Researcher: The target is an IclR family transcriptional regulator from Streptomyces.

Target sequence: MGADHSQKDSTPTLIGSVQRALRLVEAMHAEGEATAKRLSRVTGIPLPTVYHLLRTLSHEGYVRREHGAFRLAEDLPLAS

Starting antibody Fv, numbered sequentially along each chain: VH: QITLKESGPTLVKPTQTLTLTCTVSGFSLKSKEVHWIRQPPGKALEWLGVIYLFDRKEYNAAFMSRLTITKDNSKNQVVLTMNNMDPVDTATYYCARAMTVGDALAYWGQGTLVTVSS VL: DIQMTQSPSSLSASVGDRVTITCKASQDIDNDLAWYQQKPGKAPKLLIYDASNRHTGVPDRFSGSGYGTDFTFTISSLQPEDIATYFCQQDDNLPFTFGQGTKLEIK

Computed backbone of the complex, before any changes:
Amino acid sequence: MGADHSQKDSTPTLIGSVQRALRLVEAMHAEGEATAKRLSRVTGIPLPTVYHLLRTLSHEGYVRREHGAFRLAEDLPLAS
Amino acid sequence: QITLKESGPTLVKPTQTLTLTCTVSGFSLKSKEVHWIRQPPGKALEWLGVIYLFDRKEYNAAFMSRLTITKDNSKNQVVLTMNNMDPVDTATYYCARAMTVGDALAYWGQGTLVTVSS
Amino acid sequence: DIQMTQSPSSLSASVGDRVTITCKASQDIDNDLAWYQQKPGKAPKLLIYDASNRHTGVPDRFSGSGYGTDFTFTISSLQPEDIATYFCQQDDNLPFTFGQGTKLEIK
């Protein structure tokens, strides 16, 4: 790449649902476990969206729900 | 043991800016939020705002035009700045933290009385 | 903002009495209601969270109940050390809002 690209990379396009899912992962890591309402408040993500993202993360094995709280799974489903 | 302690001036003149510092111990500002609450003499508590673990902030709309909350995780400090002080802003100012799981405010500083007068 | 209306604003009772304080929210807050004790010159102390759960170290004479808009705080047998102001707080929505308090005195 021979062109100067400093000006064209100033505002990257990001995928919001991916950012919000990662924010939830970070919040659960920081708190250990939390209710969906707590996660919504800490992250600013609307509660219905938090539930949808948690359901996806749970389906993919990243998140577990116990007694009404959510936490990161101990064994993440990552390839070796 | 979890502690919070407010520090800053106890007397401020009208129109001046108040700066209060909450110094925390026994937990990380990377993992728990800090709230600011005040209590005018003989009146109900008023929630001012919060700074969360990702620097996400929320302010009470009644104060947001003159209120700023910042933090320094490495110094264990949260700073409240309130511009254009008026005698009605005379109150005891508290910083507080929620329970480990949930939002109820389990840990409070001792509070600092700030008097606004000429 | 959610208004929290507390009743009564003050009350006087004898040691051993059952004391009841009520709190009404201007809208449904589920069970997102806490009760605090505040003695003069001191910070509030959390007694009850989520409407009915005692915080760690709180004597079992303190209890709470309710869901939605109407909440009750009870001291089952008043002790001399319970002289304080008691107030509710909703943590359902920001801003958190507080009742005006109930000043409890021993007669």

Modeller: All structures and binding effects here are computed predictions, not measurements.

Researcher: What does VH D103->T / VL N93->L do to the starting design?

Modeller: The mutant underperforms it by a wide margin in silico. VH D103, in CDR-H3, originally forms salt bridges with target R38 and R41, while VL N93, in CDR-L3, only grazes R41. The mutant has no reliable predicted pose. Removing a negative charge beside those arginines is a plausible cause, though the swaps are not separated.

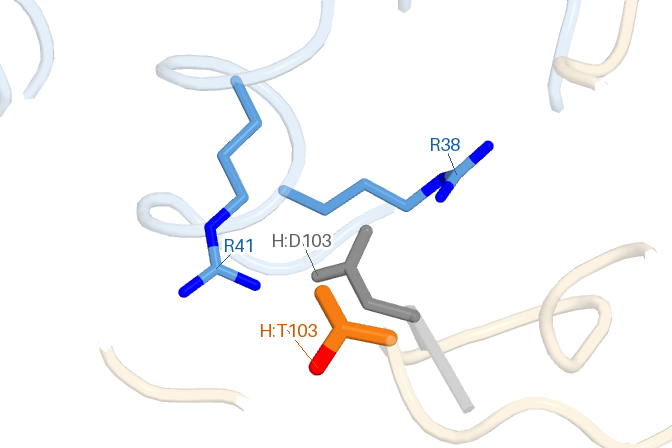
VH D103->T beside target R38 and R41, with the old side chain gray, the new one orange and target residues blue. These views use one predicted model apiece and draw its polar contacts as dashes; only those that persist from model to model count as bonds in the text.

Researcher: And VH V101->G, also in CDR-H3?

Modeller: It outperforms the start in silico and becomes the working design. Valine hardly reaches target E33, whereas the glycine backbone hydrogen-bonds to target E31. Neighbouring VH G102 gains a backbone hydrogen bond to target R38, although CDR-H1 and CDR-H2 lose some packing. Glycine probably lets the loop adopt a shape that branched valine resists.

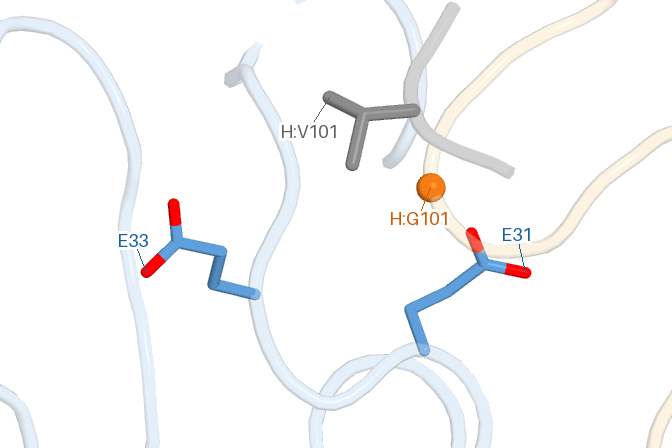
VH V101->G near target E31 and E33.

Researcher: What about adding VH S31->I / L53->F / R56->V?

Modeller: The combination outperforms the working design in silico, and all three swaps carry forward. In CDR-H1, VH I31 packs against target A30, which serine only brushes. In CDR-H2, VH F53 keeps leucine's contact with target A27 and adds V42. VH V56 gives up arginine's hydrogen bond to the target R41 backbone but still rests on T43 and G44. Fuller nonpolar packing may explain the gain, but no single swap can take the credit.

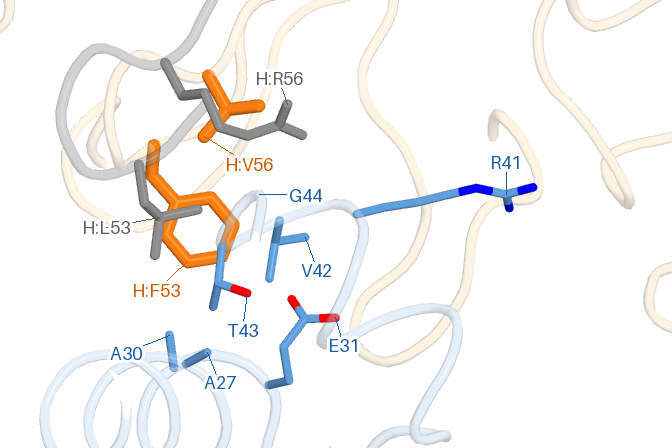
VH R56->V / L53->F with target A27, R41, V42, T43 and G44.

Researcher: How does VH E33->D / F53->M fare?

Modeller: In silico it outperforms the working design and replaces it. The shorter acid at VH 33, in CDR-H1, preserves the salt bridge to target R38. VH M53 retains target A27 and V42 and also reaches A30, perhaps because a flexible chain follows this surface better than a rigid ring. Either swap could be responsible. The gain comes despite VH K32 losing a salt bridge to target E31, and VH D103 its packing against target R41.

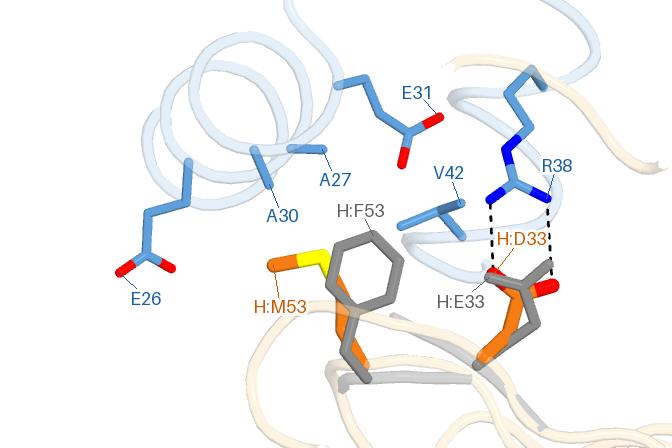
VH F53->M / E33->D with target A27, A30, R38 and V42.

Researcher: What happens with VH V56->W / VL F96->D?

Modeller: It underperforms heavily in silico, so the working design stays. Tryptophan lies against target G44 just as valine does, and VH M53 loses target A30. In CDR-L3, phenylalanine's faint contact with target R41 gives way to an aspartate with no stable partner on the target. An acid placed near an arginine does not necessarily form a salt bridge.

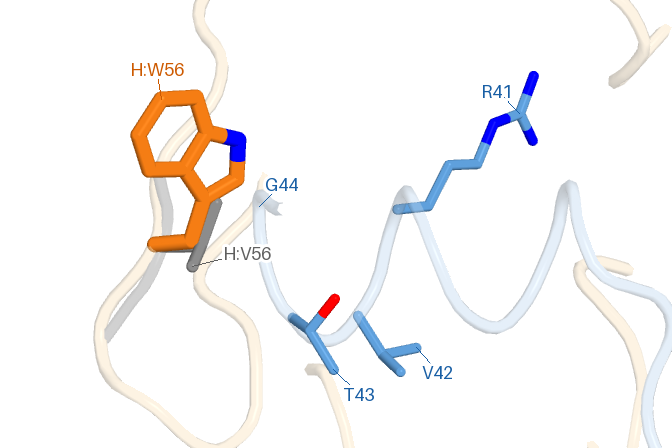
VH V56->W beside target R41, V42, T43 and G44.

Researcher: And VH Y52->H / G101->R?

Modeller: This pair also underperforms greatly in silico and is dropped. Histidine keeps tyrosine's CDR-H2 contacts with target R41 and V42. VH R101 leans on target E33 but lacks glycine's backbone hydrogen bond to target E31, and VH T100 loses its packing there too. That suggests a disturbed CDR-H3, although the smaller ring at VH 52 may contribute.

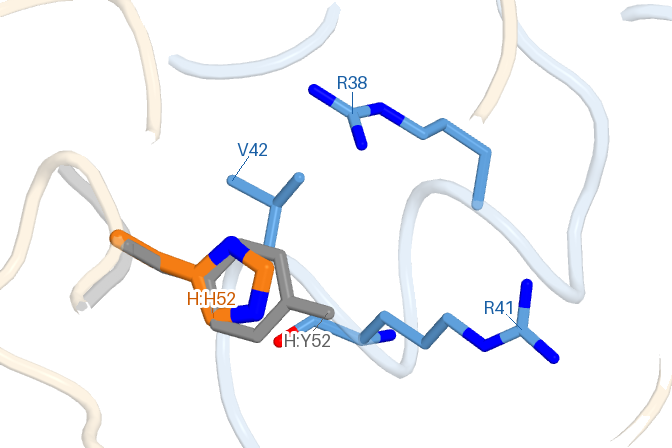
VH Y52->H near target R38, R41 and V42.

Researcher: What does VH G102->T do alone?

Modeller: It underperforms the working design in silico, so glycine stays. The backbone hydrogen bond from this CDR-H3 position to target R38 disappears, leaving threonine in glancing contact with target E31 and R38. A branched side chain may restrict how the loop turns.

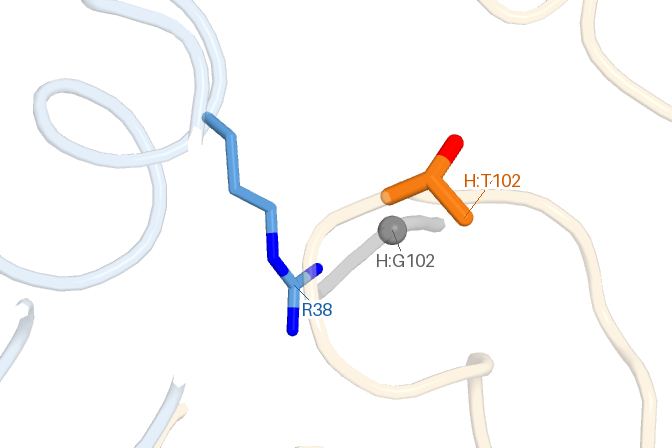
VH G102->T beside target R38.

Researcher: And VH D103->G by itself?

Modeller: That mutant underperforms severely in silico and is set aside. Aspartate's salt bridges to target R38 and R41 vanish, and glycine makes no lasting contact in their place. With the swap isolated, the likely reading is that this part of CDR-H3 needs a negative charge more than extra flexibility.

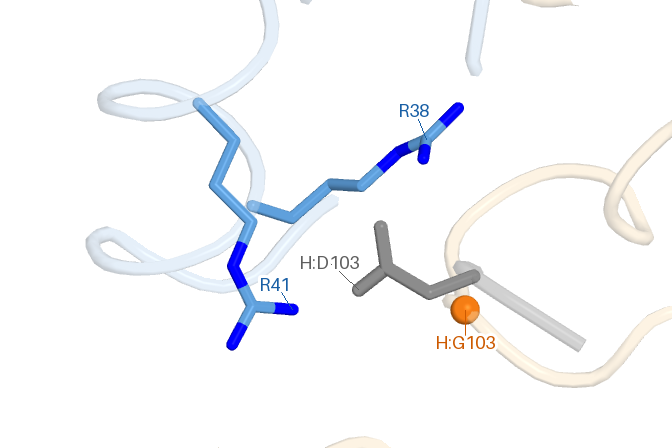
VH D103->G with target R38 and R41.

Researcher: What comes of VH G102->T / VL N93->E?

Modeller: In silico it underperforms, much as the threonine swap does alone, and neither swap is kept. VH T102 again lacks the backbone hydrogen bond to target R38. VL E93 merely skims target R41, like the asparagine it replaces, so the added charge offers no evident compensation.

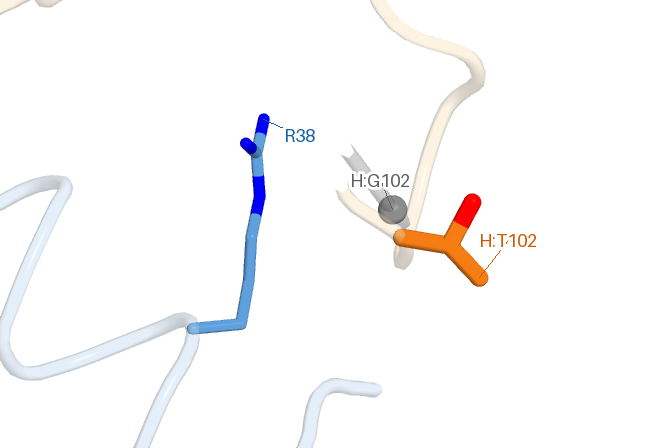
The VH G102->T swap of this pair, near target R38.

Researcher: What about a much larger residue there, VH G102->W?

Modeller: Tryptophan underperforms glycine in silico and is not adopted. It keeps the backbone hydrogen bond to target R38 and adds packing against target T35, so the contacts do not explain the result. Taken with threonine, it suggests that glycine's small size or backbone freedom matters beyond that bond.

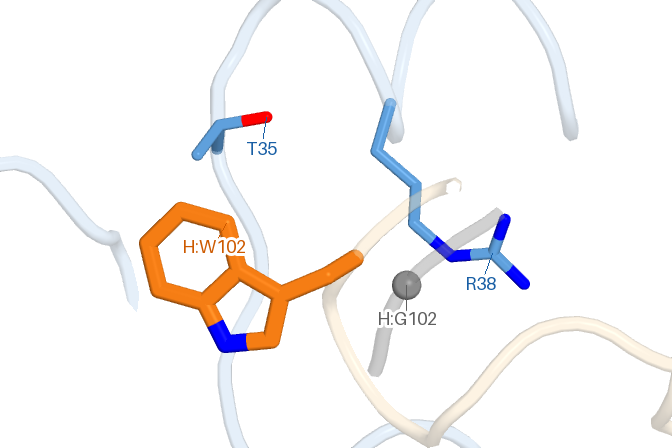
VH G102->W with target T35 and R38.

Researcher: How does VH M53->L / G101->V / D103->G compare?

Modeller: It underperforms by a long way in silico and is discarded. No dependable pose emerges, so its contacts cannot be read. In the working design these positions supply packing on target A27, A30 and V42, a backbone hydrogen bond to E31, and salt bridges to R38 and R41. Removing VH D103 is already very costly alone, which obscures the share of the other swaps.

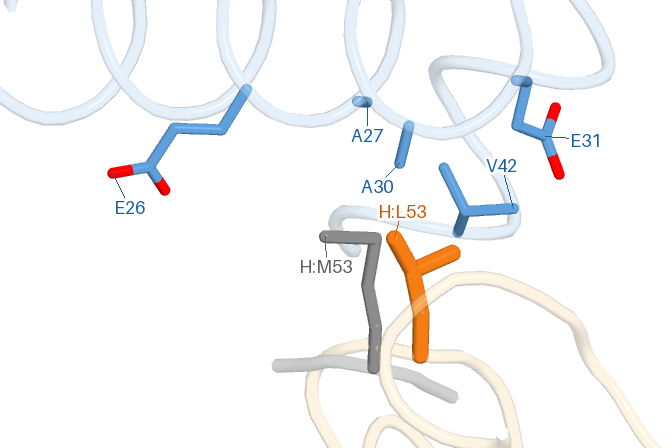
VH M53->L near target E26, A27, A30, E31 and V42.

Researcher: What about VH Y52->A / M53->L / T100->V?

Modeller: The working design far outperforms this mutant in silico and stands. VH A52 still touches target V42 but loses tyrosine's packing on R41. VH L53 keeps target A27 and forms a backbone-to-backbone hydrogen bond with V42, yet no longer packs against A30 or V42. In CDR-H3, VH V100 scarcely meets target E31, where threonine sits closely. Thinner packing across these positions is a likely cause.

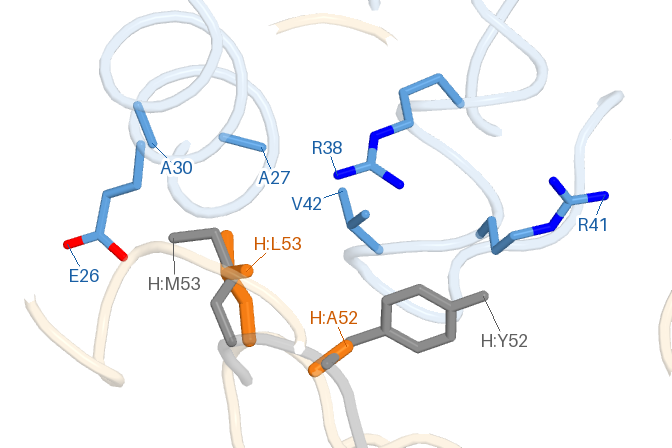
VH M53->L / Y52->A with target A27, A30, R41 and V42.

Researcher: And VH D33->T / Y52->N / D103->I?

Modeller: It underperforms drastically in silico, and nothing carries forward. The swaps remove the VH acids that pair with target R38 and R41, along with the ring lying against R41 and V42. The mutant cannot be placed on the target with confidence. Lost charge pairing is a reasonable inference, but the effects are mixed together.

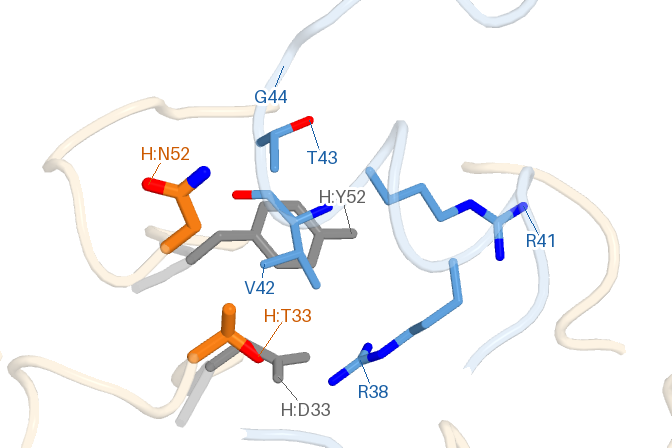
VH Y52->N / D33->T laid onto the working design's pose, near target R38, R41 and V42.

Researcher: What is the result for VH Y52->A / T100->V / G101->V?

Modeller: In silico this set strongly underperforms and is left behind. VH A52 loses target R41, VH V100 only brushes target E31, and VH V101 trades the backbone hydrogen bond to E31 for packing on target E33. The disruption seems to spread: VH G102 loses its bond to target R38, and VH M53 loses target A30 and V42. VH K32 regains its salt bridge to target E31 but also approaches the like charge of R38.

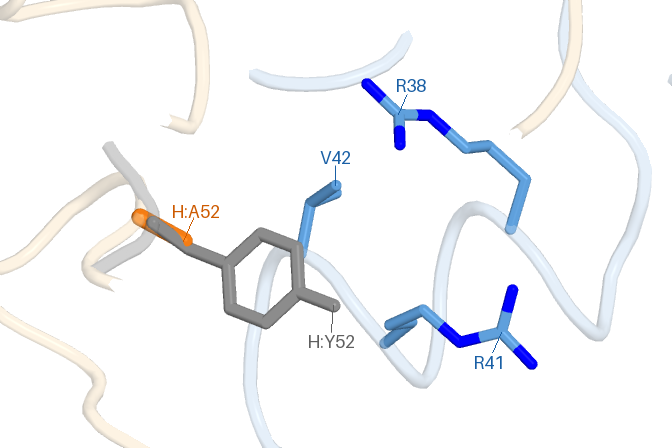
VH Y52->A beside target R38, R41 and V42.

Researcher: What if VH M53->L / V56->R / G101->V restores those starting residues?

Modeller: The reversion underperforms markedly in silico, leaving the working design in place. VH R56 recovers its hydrogen bond to the target R41 backbone, but VH L53 packs only against target V42. With valine at VH 101, CDR-H3 again lacks its backbone hydrogen bonds to target E31 and R38. The recovered bond apparently cannot offset these losses.

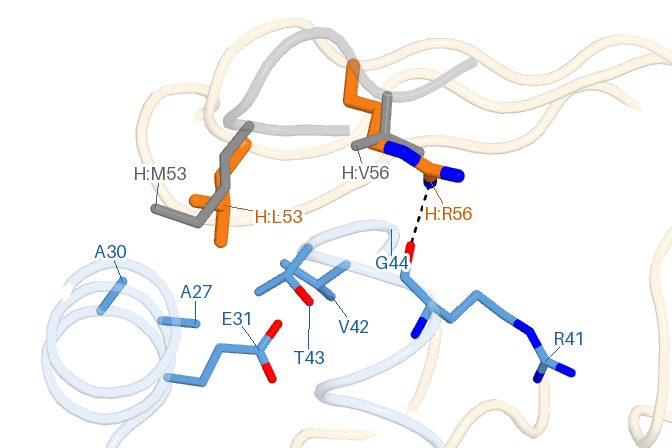
VH M53->L / V56->R with target A27, A30, R41, V42 and G44.

Researcher: What does VH F54->N do in CDR-H2?

Modeller: This single swap underperforms by a large margin in silico, so phenylalanine remains. Its ring spans target R23, E26, V42 and T43. Asparagine replaces that packing with a hydrogen bond to the T43 backbone, and neighbouring VH M53 loses target A30. A small polar group probably cannot substitute for a broad nonpolar face, which can pack even against the carbon stems of charged residues.

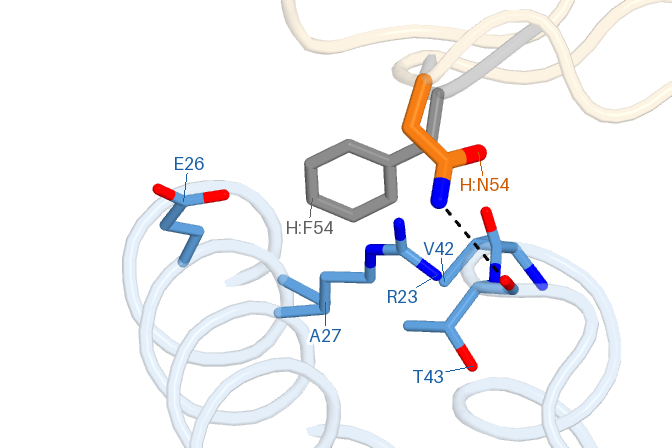
VH F54->N among target R23, E26, A27, V42 and T43.

Researcher: How about VH V56->R / VH G101->V / VL D92->L?

Modeller: It sharply underperforms in silico and is not retained. In CDR-L3, VL L92 keeps the backbone hydrogen bonds to target K37 and R41 but cannot make aspartate's salt bridge to K37. VH R56 hydrogen-bonds to the backbone of target R41 and V42, while CDR-H3 loses its backbone bonds to target E31 and R38. The loop change and the missing charge may both matter.

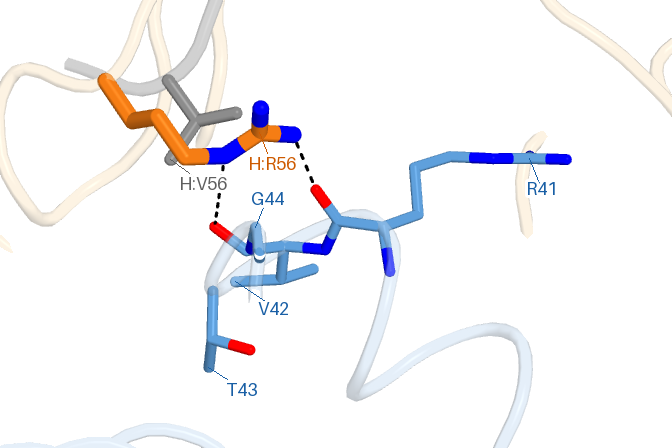
VH V56->R beside target R41, V42, T43 and G44.

Researcher: And VH M53->L / G102->T?

Modeller: In silico the pair greatly underperforms the working design and is dropped. VH L53 holds target V42 but loses A27 and A30, and VH T102 lacks the backbone hydrogen bond to target R38. Because the threonine swap alone costs less, leucine appears to add a penalty of its own, perhaps by covering less of the target helix.

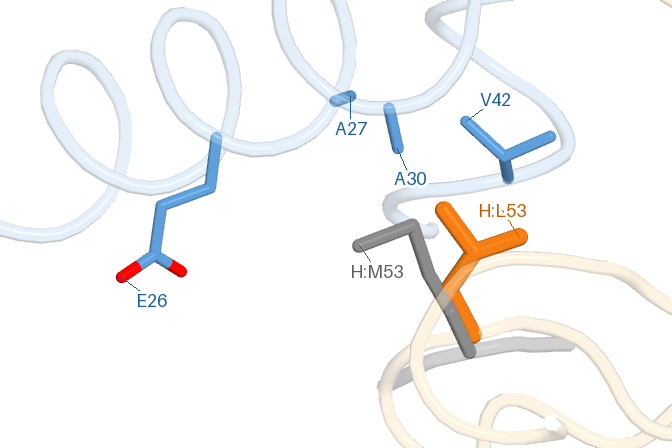
VH M53->L with target E26, A27, A30 and V42.

Researcher: Which design is best overall?

Modeller: The working design, carrying VH S31->I / E33->D / L53->M / R56->V / V101->G with VL unchanged. It far outperforms the start in silico, and its interface is predicted with confidence.

Final sequence: VH: QITLKESGPTLVKPTQTLTLTCTVSGFSLKIKDVHWIRQPPGKALEWLGVIYMFDVKEYNAAFMSRLTITKDNSKNQVVLTMNNMDPVDTATYYCARAMTGGDALAYWGQGTLVTVSS VL: DIQMTQSPSSLSASVGDRVTITCKASQDIDNDLAWYQQKPGKAPKLLIYDASNRHTGVPDRFSGSGYGTDFTFTISSLQPEDIATYFCQQDDNLPFTFGQGTKLEIK

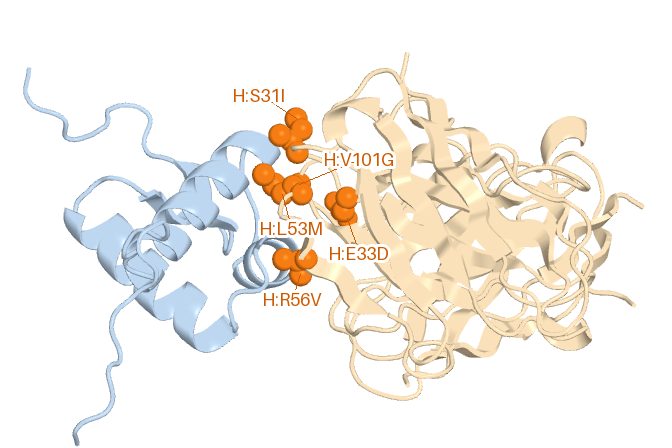
The whole final complex, with the target pale blue, the binder pale orange and side chains that differ from the start as orange spheres.

Researcher: What does this target want from a binder?

Modeller: The predictions favor acids facing its basic helix: VH D103 against target R38 and R41, VH D33 against R38, and VL D32 and D92 against target K37. Of these, only VH D103 is tested alone. The backbones of VL D91 and D92 also hold target R41.

They favor glycine at VH 101 and 102, which seems to let the CDR-H3 backbone reach target E31 and R38, with VH T100 packing alongside. Over the patch around target A27, A30 and V42, they favor hydrophobic cover, most clearly aromatic VH F54 and flexible VH M53. The ring of VH Y52 and the aliphatic VH I31 and V56 fit that picture, though their support comes only from combined swaps.

For predicted binding, avoid removing the paired acids, adding side chains to those glycines, returning VH 53 to leucine, or trading broad aromatic packing for a small polar contact.